# Shaping a minibinder for a winged helix-turn-helix protein

The target is a winged helix-turn-helix domain-containing protein from Enterobacteriaceae.

Target sequence: MVFVIDNRVFYRSEDGAIWPSGDEGSTVILTLTMNRLLTCLLEKHGQVLTRNELLDNVWDAHGLRSSSHTLNKYISELRKHFVQFGITDECITTVPRVGFMFNSDIDVRDITESTIADGRLKEDEESERLC

Starting binder: MKKSKKKMSRREGLKIGLRFLKEVKKKGKGKDKEEIVFLATRKLVKFFRENDVELSSEDLRFYRREFYKAL

Modelled complex:
């Protein structure tokens, strides 16, 4: 999936790349766990995700040890990345004693489908091709 | 000034990607399939960037599907 955040930051979930529009040289590469966490928040943009939901989906479902301390650390790191790209650290909002939300006031668009719109020729005839 | 990026067929890109997948799988004993695919995808994107090869999100999704089939 590819997201545009606050109309100025791109996030590609396939390799964990996040970069500011017009400056791919400043790309930050997320770890898989950070990638899972950010994708989870963005897919549920504007919804409060409980700590248990995040720990279950990002860590436990993948056989990883989890703790609220680890979750807090990862949230803090994500905020730092967004601040570096000029997005407020409130883009990931703490809801006390409940969990976290990707702020509903920050625009988030999934542009994955726009990059494969009609008219793009597919190159999946690999039985015939050798380049 | 941005020069024209090289174009690479999906077949050729897949050959390179599957080589990375094999390397990651060998080193990643005990890692789940998603982690192996994620790391192989990162290697492939890095390769394309370093060699000025054009990469679309559609091609990347294709490579990831083929990576899962190969595991």

All structures and binding outcomes here are computed predictions, not laboratory measurements.

## Round 1: R11E/E35D

Binder R11 has no steady target contact, while E35 rests against target L32. Would R11E/E35D be predicted to bind more weakly or more strongly than its parent, the starting design?

More weakly, the prediction says, so we keep the parent. No reliable bound structure emerges to show which mutation matters.

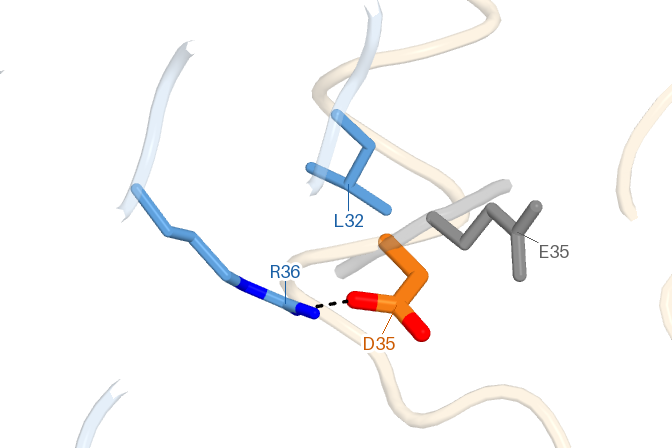
E35D beside target L32 and R36, with the old side chain gray, the new one orange and target residues blue. The close-ups each come from a single predicted structure, whose polar contacts are dashed; the description keeps to bonds found in a majority of the models.

## Round 2: K7E/F38Q/F62I

Binder F38, on helix 2, nestles among target E14, D15, G16, T31, L32 and N35; binder K7 and F62 lack steady contacts. What does K7E/F38Q/F62I do to binding?

It impairs predicted binding and leaves the placement uncertain. Losing the ring's broad contact is a plausible cause, though three mutations come together.

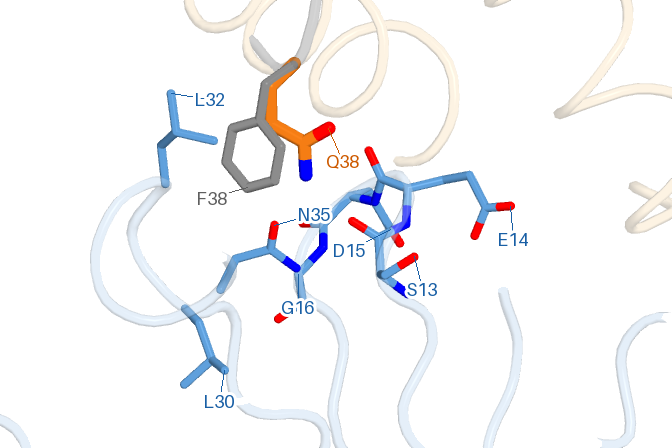
F38Q overlaid on the parent's pose, near target E14, D15 and L32.

## Round 3: R10A/R42Y

Binder R42 lies against target D15 and I29, while binder R10 is outside the interface. How does R10A/R42Y look?

Poor: modelled binding deteriorates, with no dependable pose. A rigid ring may fit badly where flexible arginine lay, but R10A could also contribute.

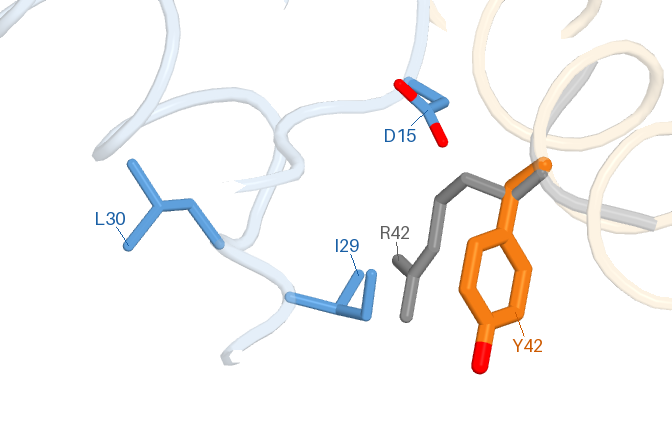
R42Y overlaid on the parent's pose, near target D15, I29 and L30.

## Round 4: E34D/F38L/R61V

Binder E34 forms a salt bridge with target R36 and a hydrogen bond with target H62. Binder F38 covers its broad patch, and R61 touches target T112. Would E34D/F38L/R61V weaken or strengthen predicted binding?

Weaken it, most likely. The complex is uncertain, but all three side chains shrink and may fall short of their partners.

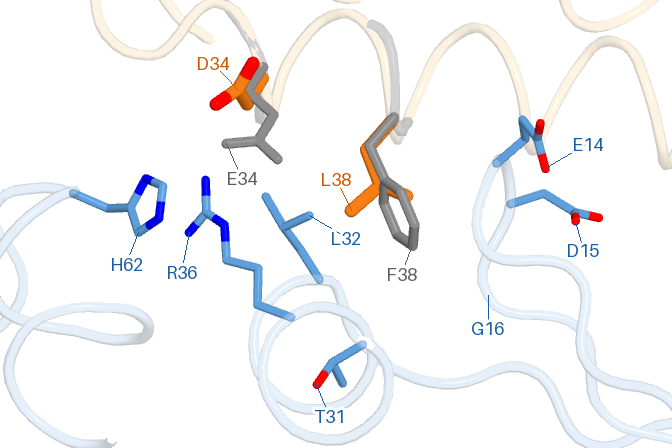
F38L and E34D overlaid on the parent's pose, near target L32, R36 and H62.

## Round 5: E34M/E35L/F62I

E34M/E35L/F62I replaces the binder glutamates facing target R36, H62 and L32 with hydrophobic residues, and alters the binder's noncontacting F62. And the effect on binding?

It is predicted to suffer, and no clear placement emerges. Removing both acids near positively charged target R36 may be the cost.

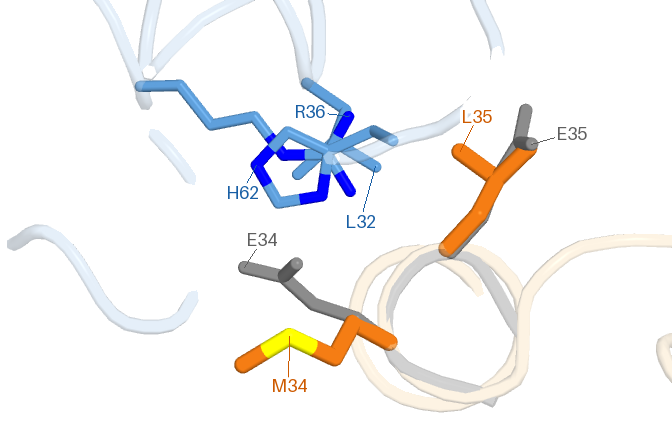
E34M and E35L overlaid on the parent's pose, near target L32, R36 and H62.

## Round 6: S9K/K15F

Neither binder S9, in a loop, nor K15, on helix 1, steadily touches the target. How does S9K/K15F look?

Poor, with weaker computed binding and no trustworthy pose. The contacts do not explain this. The starting design remains our parent.

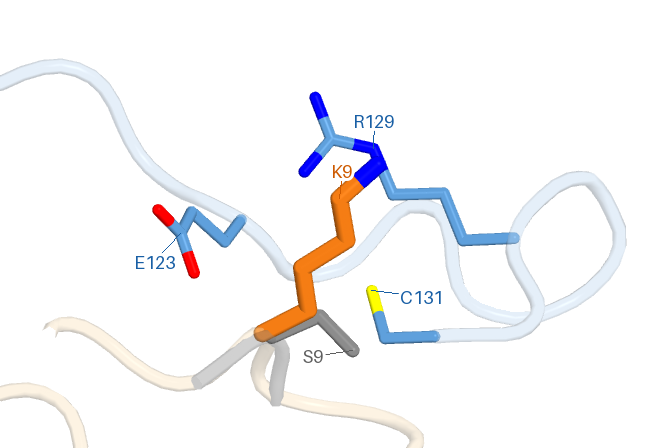
S9K overlaid on the parent's pose, near target E123, R129 and C131.

## Round 7: E35D/R42Q/L60F

Binder E35 meets target L32, binder R42 meets target D15 and I29, and binder L60, on helix 3, meets target R12 and E14. Is E35D/R42Q/L60F expected to bind more weakly or more strongly?

Far more strongly, by prediction, and it becomes the parent.

The binder shifts. Its D35 keeps target L32 and forms a salt bridge with target R36, which binder D32 and E34 release. Binder Q42 retains the old packing and hydrogen-bonds to the backbone of target D15 and L30. Binder F60 additionally reaches target D15, as binder V45 draws away from it. Backbone bonding and broader packing probably help, but no mutation earns the credit alone; E35D also appeared in the variant predicted to be weaker in round 1.

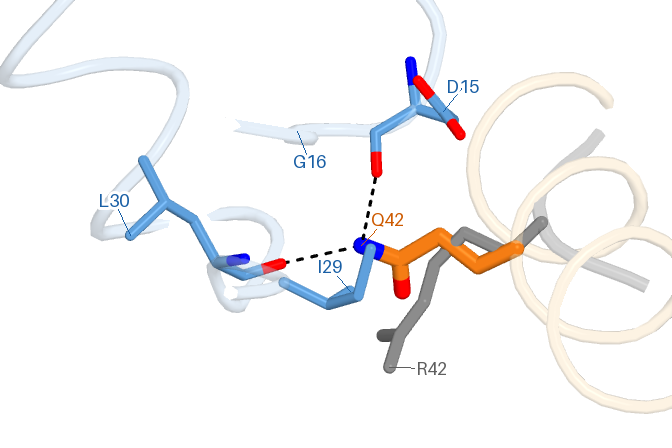
R42Q beside target D15, G16, I29 and L30.

## Round 8: F38K

Binder F38 still sits between the target's E14–G16 stretch and its L32 and N35. What does F38K do to binding?

It severely impairs predicted binding, leaving no convincing pose. This single mutation suggests that a flexible cation cannot replace the flat ring, even beside two target acids.

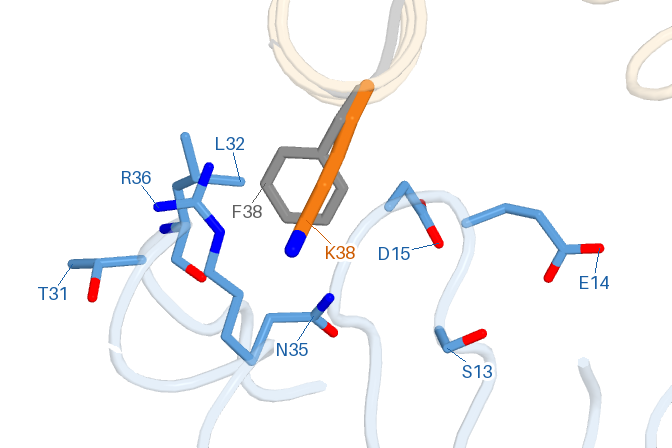
F38K overlaid on the parent's pose, near target E14, D15 and L32.

## Round 9: Q42Y

Binder Q42 hydrogen-bonds to the target backbone at D15 and L30. How does Q42Y look?

Very poor: modelled binding falls sharply, and the placement becomes uncertain. Tyrosine probably cannot reproduce the amide's bonds and may crowd the site, consistent with round 3.

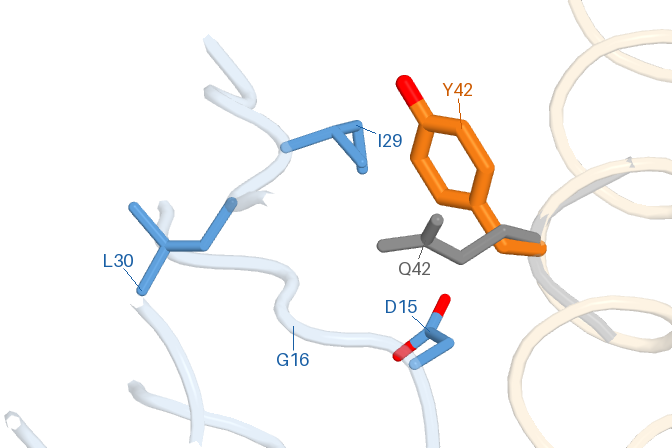
Q42Y overlaid on the parent's pose, near target D15, I29 and L30.

## Round 10: V45H

Binder V45, on helix 2, only grazes target D15. Would V45H be predicted to bind more weakly than the parent, or more strongly?

More strongly, as modelled, and we carry it forward. H45 hydrogen-bonds to target D15 and leans on target I29, so its longer, polar side chain seems to suit this mixed surface. The pose shifts too: binder K46 reaches target I29 and binder R49 bonds to the backbone of target T27, while binder Q42 loses its packing against target D15.

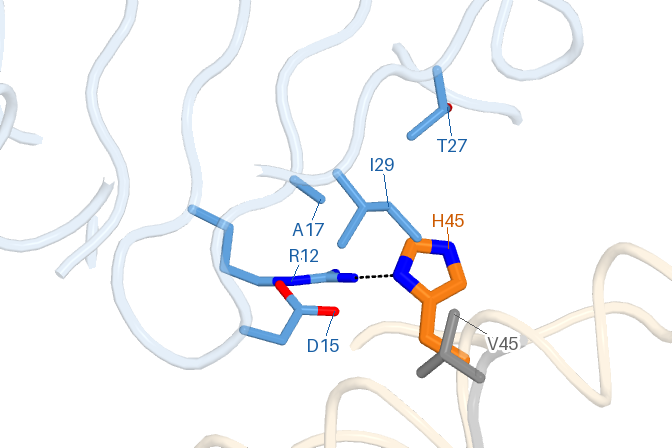
V45H beside target R12, D15 and I29.

## Round 11: R49M/S57Q

Binder R49 lies on target T27 and bonds to the target backbone at G25 and T27; binder S57 just brushes target I116. What does R49M/S57Q do to binding?

It improves predicted binding, giving a new parent. M49 trades those bonds for packing across target T27 and I29, and binder Q57 hydrogen-bonds to target R12. Binder Q42 regains its packing against target D15, although binder E54 approaches the like-charged target D118. Hydrophobic cover, the new bond or both could explain the gain.

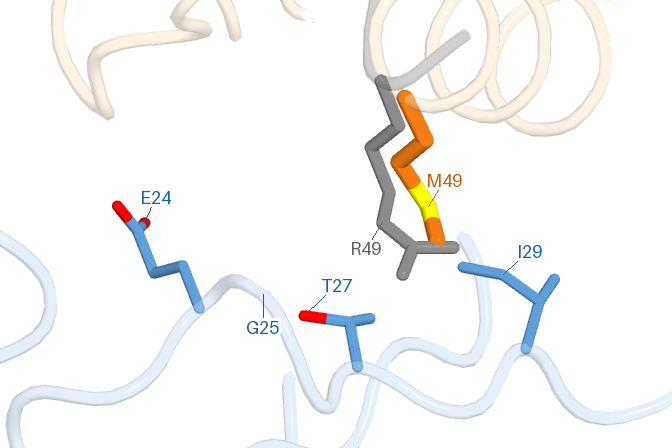
R49M beside target G25, T27 and I29.

## Round 12: F38A/L55G/F60L

Binder F38 and F60 both press against target E14 and D15, while binder L55, in a loop, skims target R12 and E24. How does F38A/L55G/F60L look?

Very poor, with much weaker computed binding and no settled pose. Removing two rings probably strips away packing, and glycine may loosen the loop.

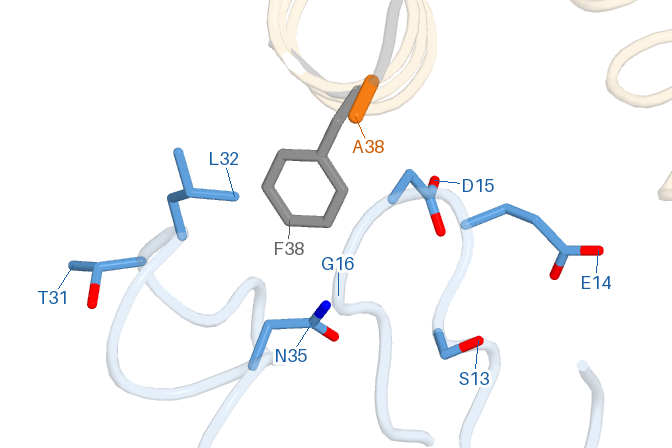
F38A overlaid on the parent's pose, near target E14, D15 and L32.

## Round 13: F38R

Binder F38 contacts target E14, D15, G16, L32 and N35. Would F38R, with its flat, charged tip, weaken or strengthen modelled binding?

Weaken it greatly, the prediction says, with no reliable placement. As with lysine, opposite charge appears unable to make up for lost aromatic packing.

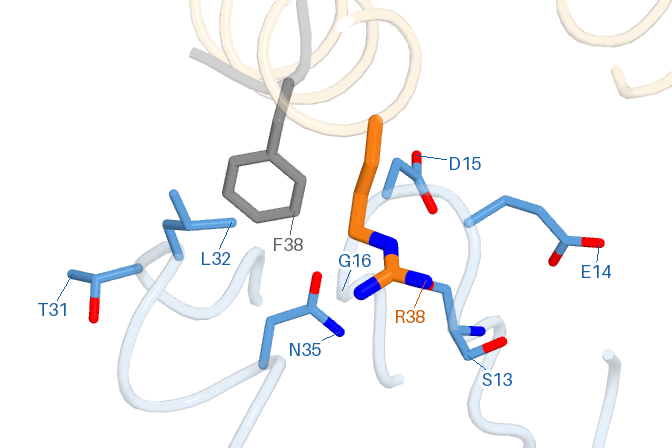
F38R beside target E14, D15, L32 and N35.

## Round 14: D32S

Binder D32, in a loop, no longer has a steady target partner. What does D32S do to binding?

Essentially nothing, by prediction, so the parent stays. S32 finds no partner either. Binder E54 moves away from target D118, without evident benefit.

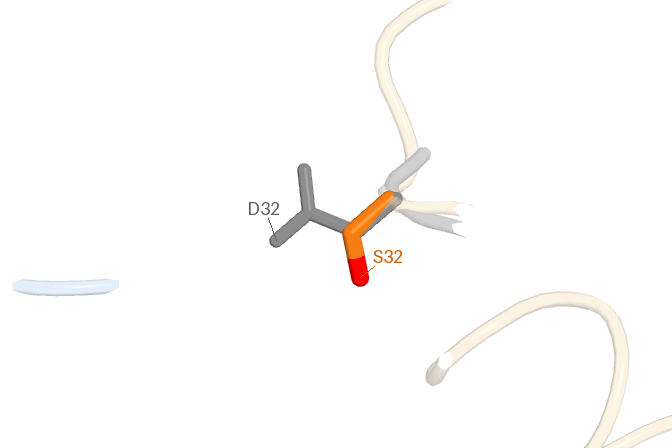
D32S, with no target residue close enough to draw.

## Round 15: M1Q

M1, at the binder's amino terminus, makes no lasting target contact. How does M1Q look?

Unremarkable, with modelled binding about unchanged, and we leave it behind. Q1 also stays off the interface, which probably explains why.

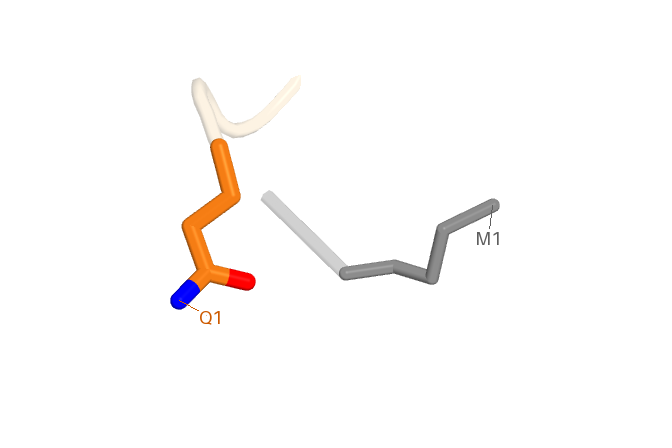
M1Q, with the parent overlaid on the new pose and no target residue nearby.

## Round 16: K5R

Binder K5, in the opening loop, has no steady hold on the target. Is K5R expected to bind more weakly or more strongly?

Probably neither; the predictions are roughly equal, and K5 stays. R5 forms a salt bridge with target E24, but such a pairing may barely repay the cost of shedding water and ordering a loop.

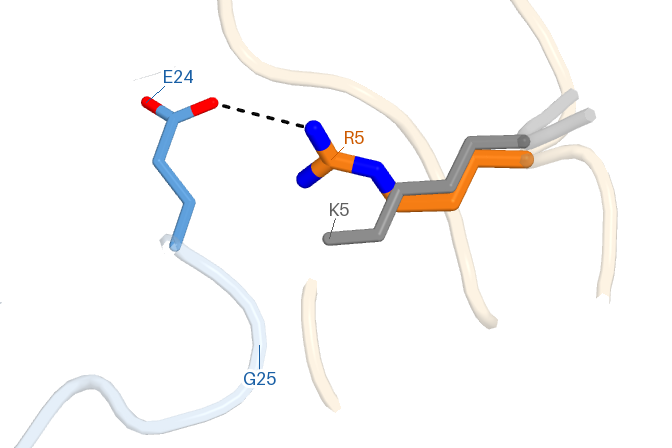
K5R beside target E24 and G25.

## Round 17: K5R/R61K

Binder K5 is unpaired, while R61 hydrogen-bonds to the backbone of target T112. What does K5R/R61K do to binding?

It has no clear predicted effect, so neither mutation is kept. R5 again pairs with target E24, and binder K61 only grazes target T112. Since K5R alone is neutral, the lost bond seems dispensable.

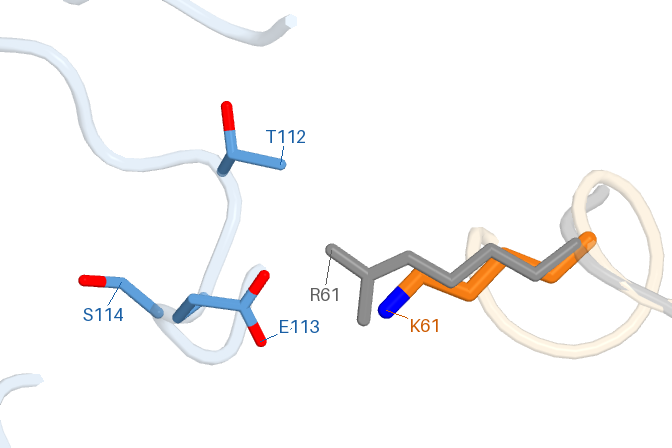
R61K beside target T112, E113 and S114.

## Round 18: F20I/T41S

Binder F20 lies outside the interface, and T41 rests on target D15. How does F20I/T41S look?

Unremarkable: expected binding holds level, and the parent stands. I20 makes no steady contact, and S41 just brushes target E14 and D15. Binder Q42 loses packing against target D15 while binder F38 picks up target T31, perhaps an even trade.

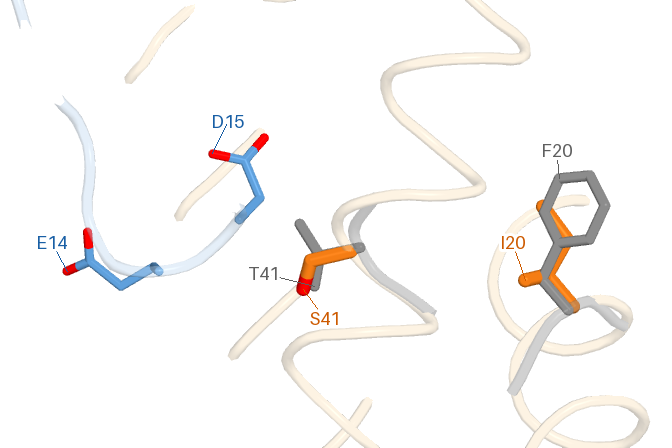
T41S and F20I, shown with target E14 and D15.

## Round 19: F38L/L55Y

Binder F38 spans the patch between target E14 and L32, while binder L55 scarcely reaches target R12 and E24. Would F38L/L55Y be predicted to bind more weakly or more strongly?

Far more weakly, as computed, with no dependable pose, so we discard it. Leucine is hydrophobic but may lack the necessary breadth, though L55Y could share the blame.

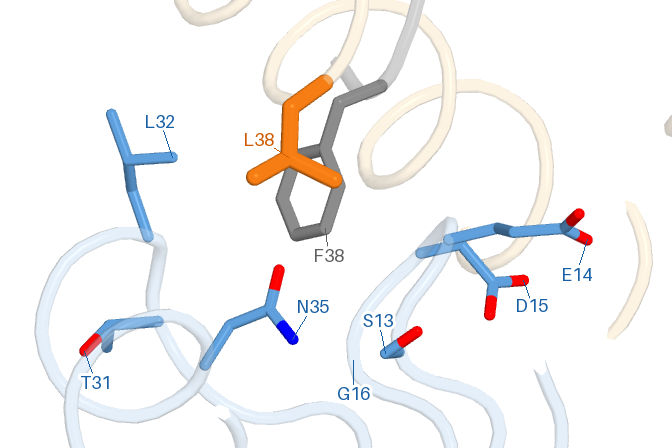
F38L beside target E14, D15, L32 and N35.

## What this target wants

The best design is the parent from round 11. It carries E35D/R42Q/V45H/R49M/S57Q/L60F and is predicted to bind far better than the start, through a confidently modelled interface.

Final binder: MKKSKKKMSRREGLKIGLRFLKEVKKKGKGKDKEDIVFLATQKLHKFFMENDVELSQEDFRFYRREFYKAL

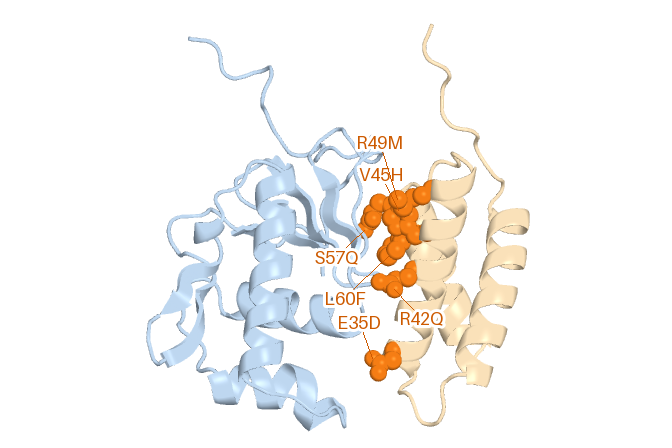
The final complex, with the target pale blue, the binder pale orange and side chains that differ from the start as orange spheres.

The predictions favor a binder whose second and third helices gather around target R12, E14, D15 and the stretch from T27 to R36. The clearest preferences, each backed by single mutations, are for binder F38 as a broad aromatic anchor, Q42 as an amide bonding to the target backbone, and H45 as a polar ring, which in the final model hydrogen-bonds to target R12 and D15.

Other preferences rest on combined mutations: an acid at binder position 35 for target R36, a hydrophobic chain at 49 for target T27 and I29, an amide at 57 for target R12, and an aromatic ring at 60 for target R12, E14 and D15. Binder R64 bonds to the backbone of target E14 and binder K46 touches target I29, but neither is tested.

The predictions disfavor positive charge at binder position 38 and tyrosine at 42, and every variant with a smaller residue at 38 also fares worse. Adding a peripheral salt bridge at binder position 5 or losing a hydrogen bond at 61 changes little, so close fit along helix 2 appears to matter most.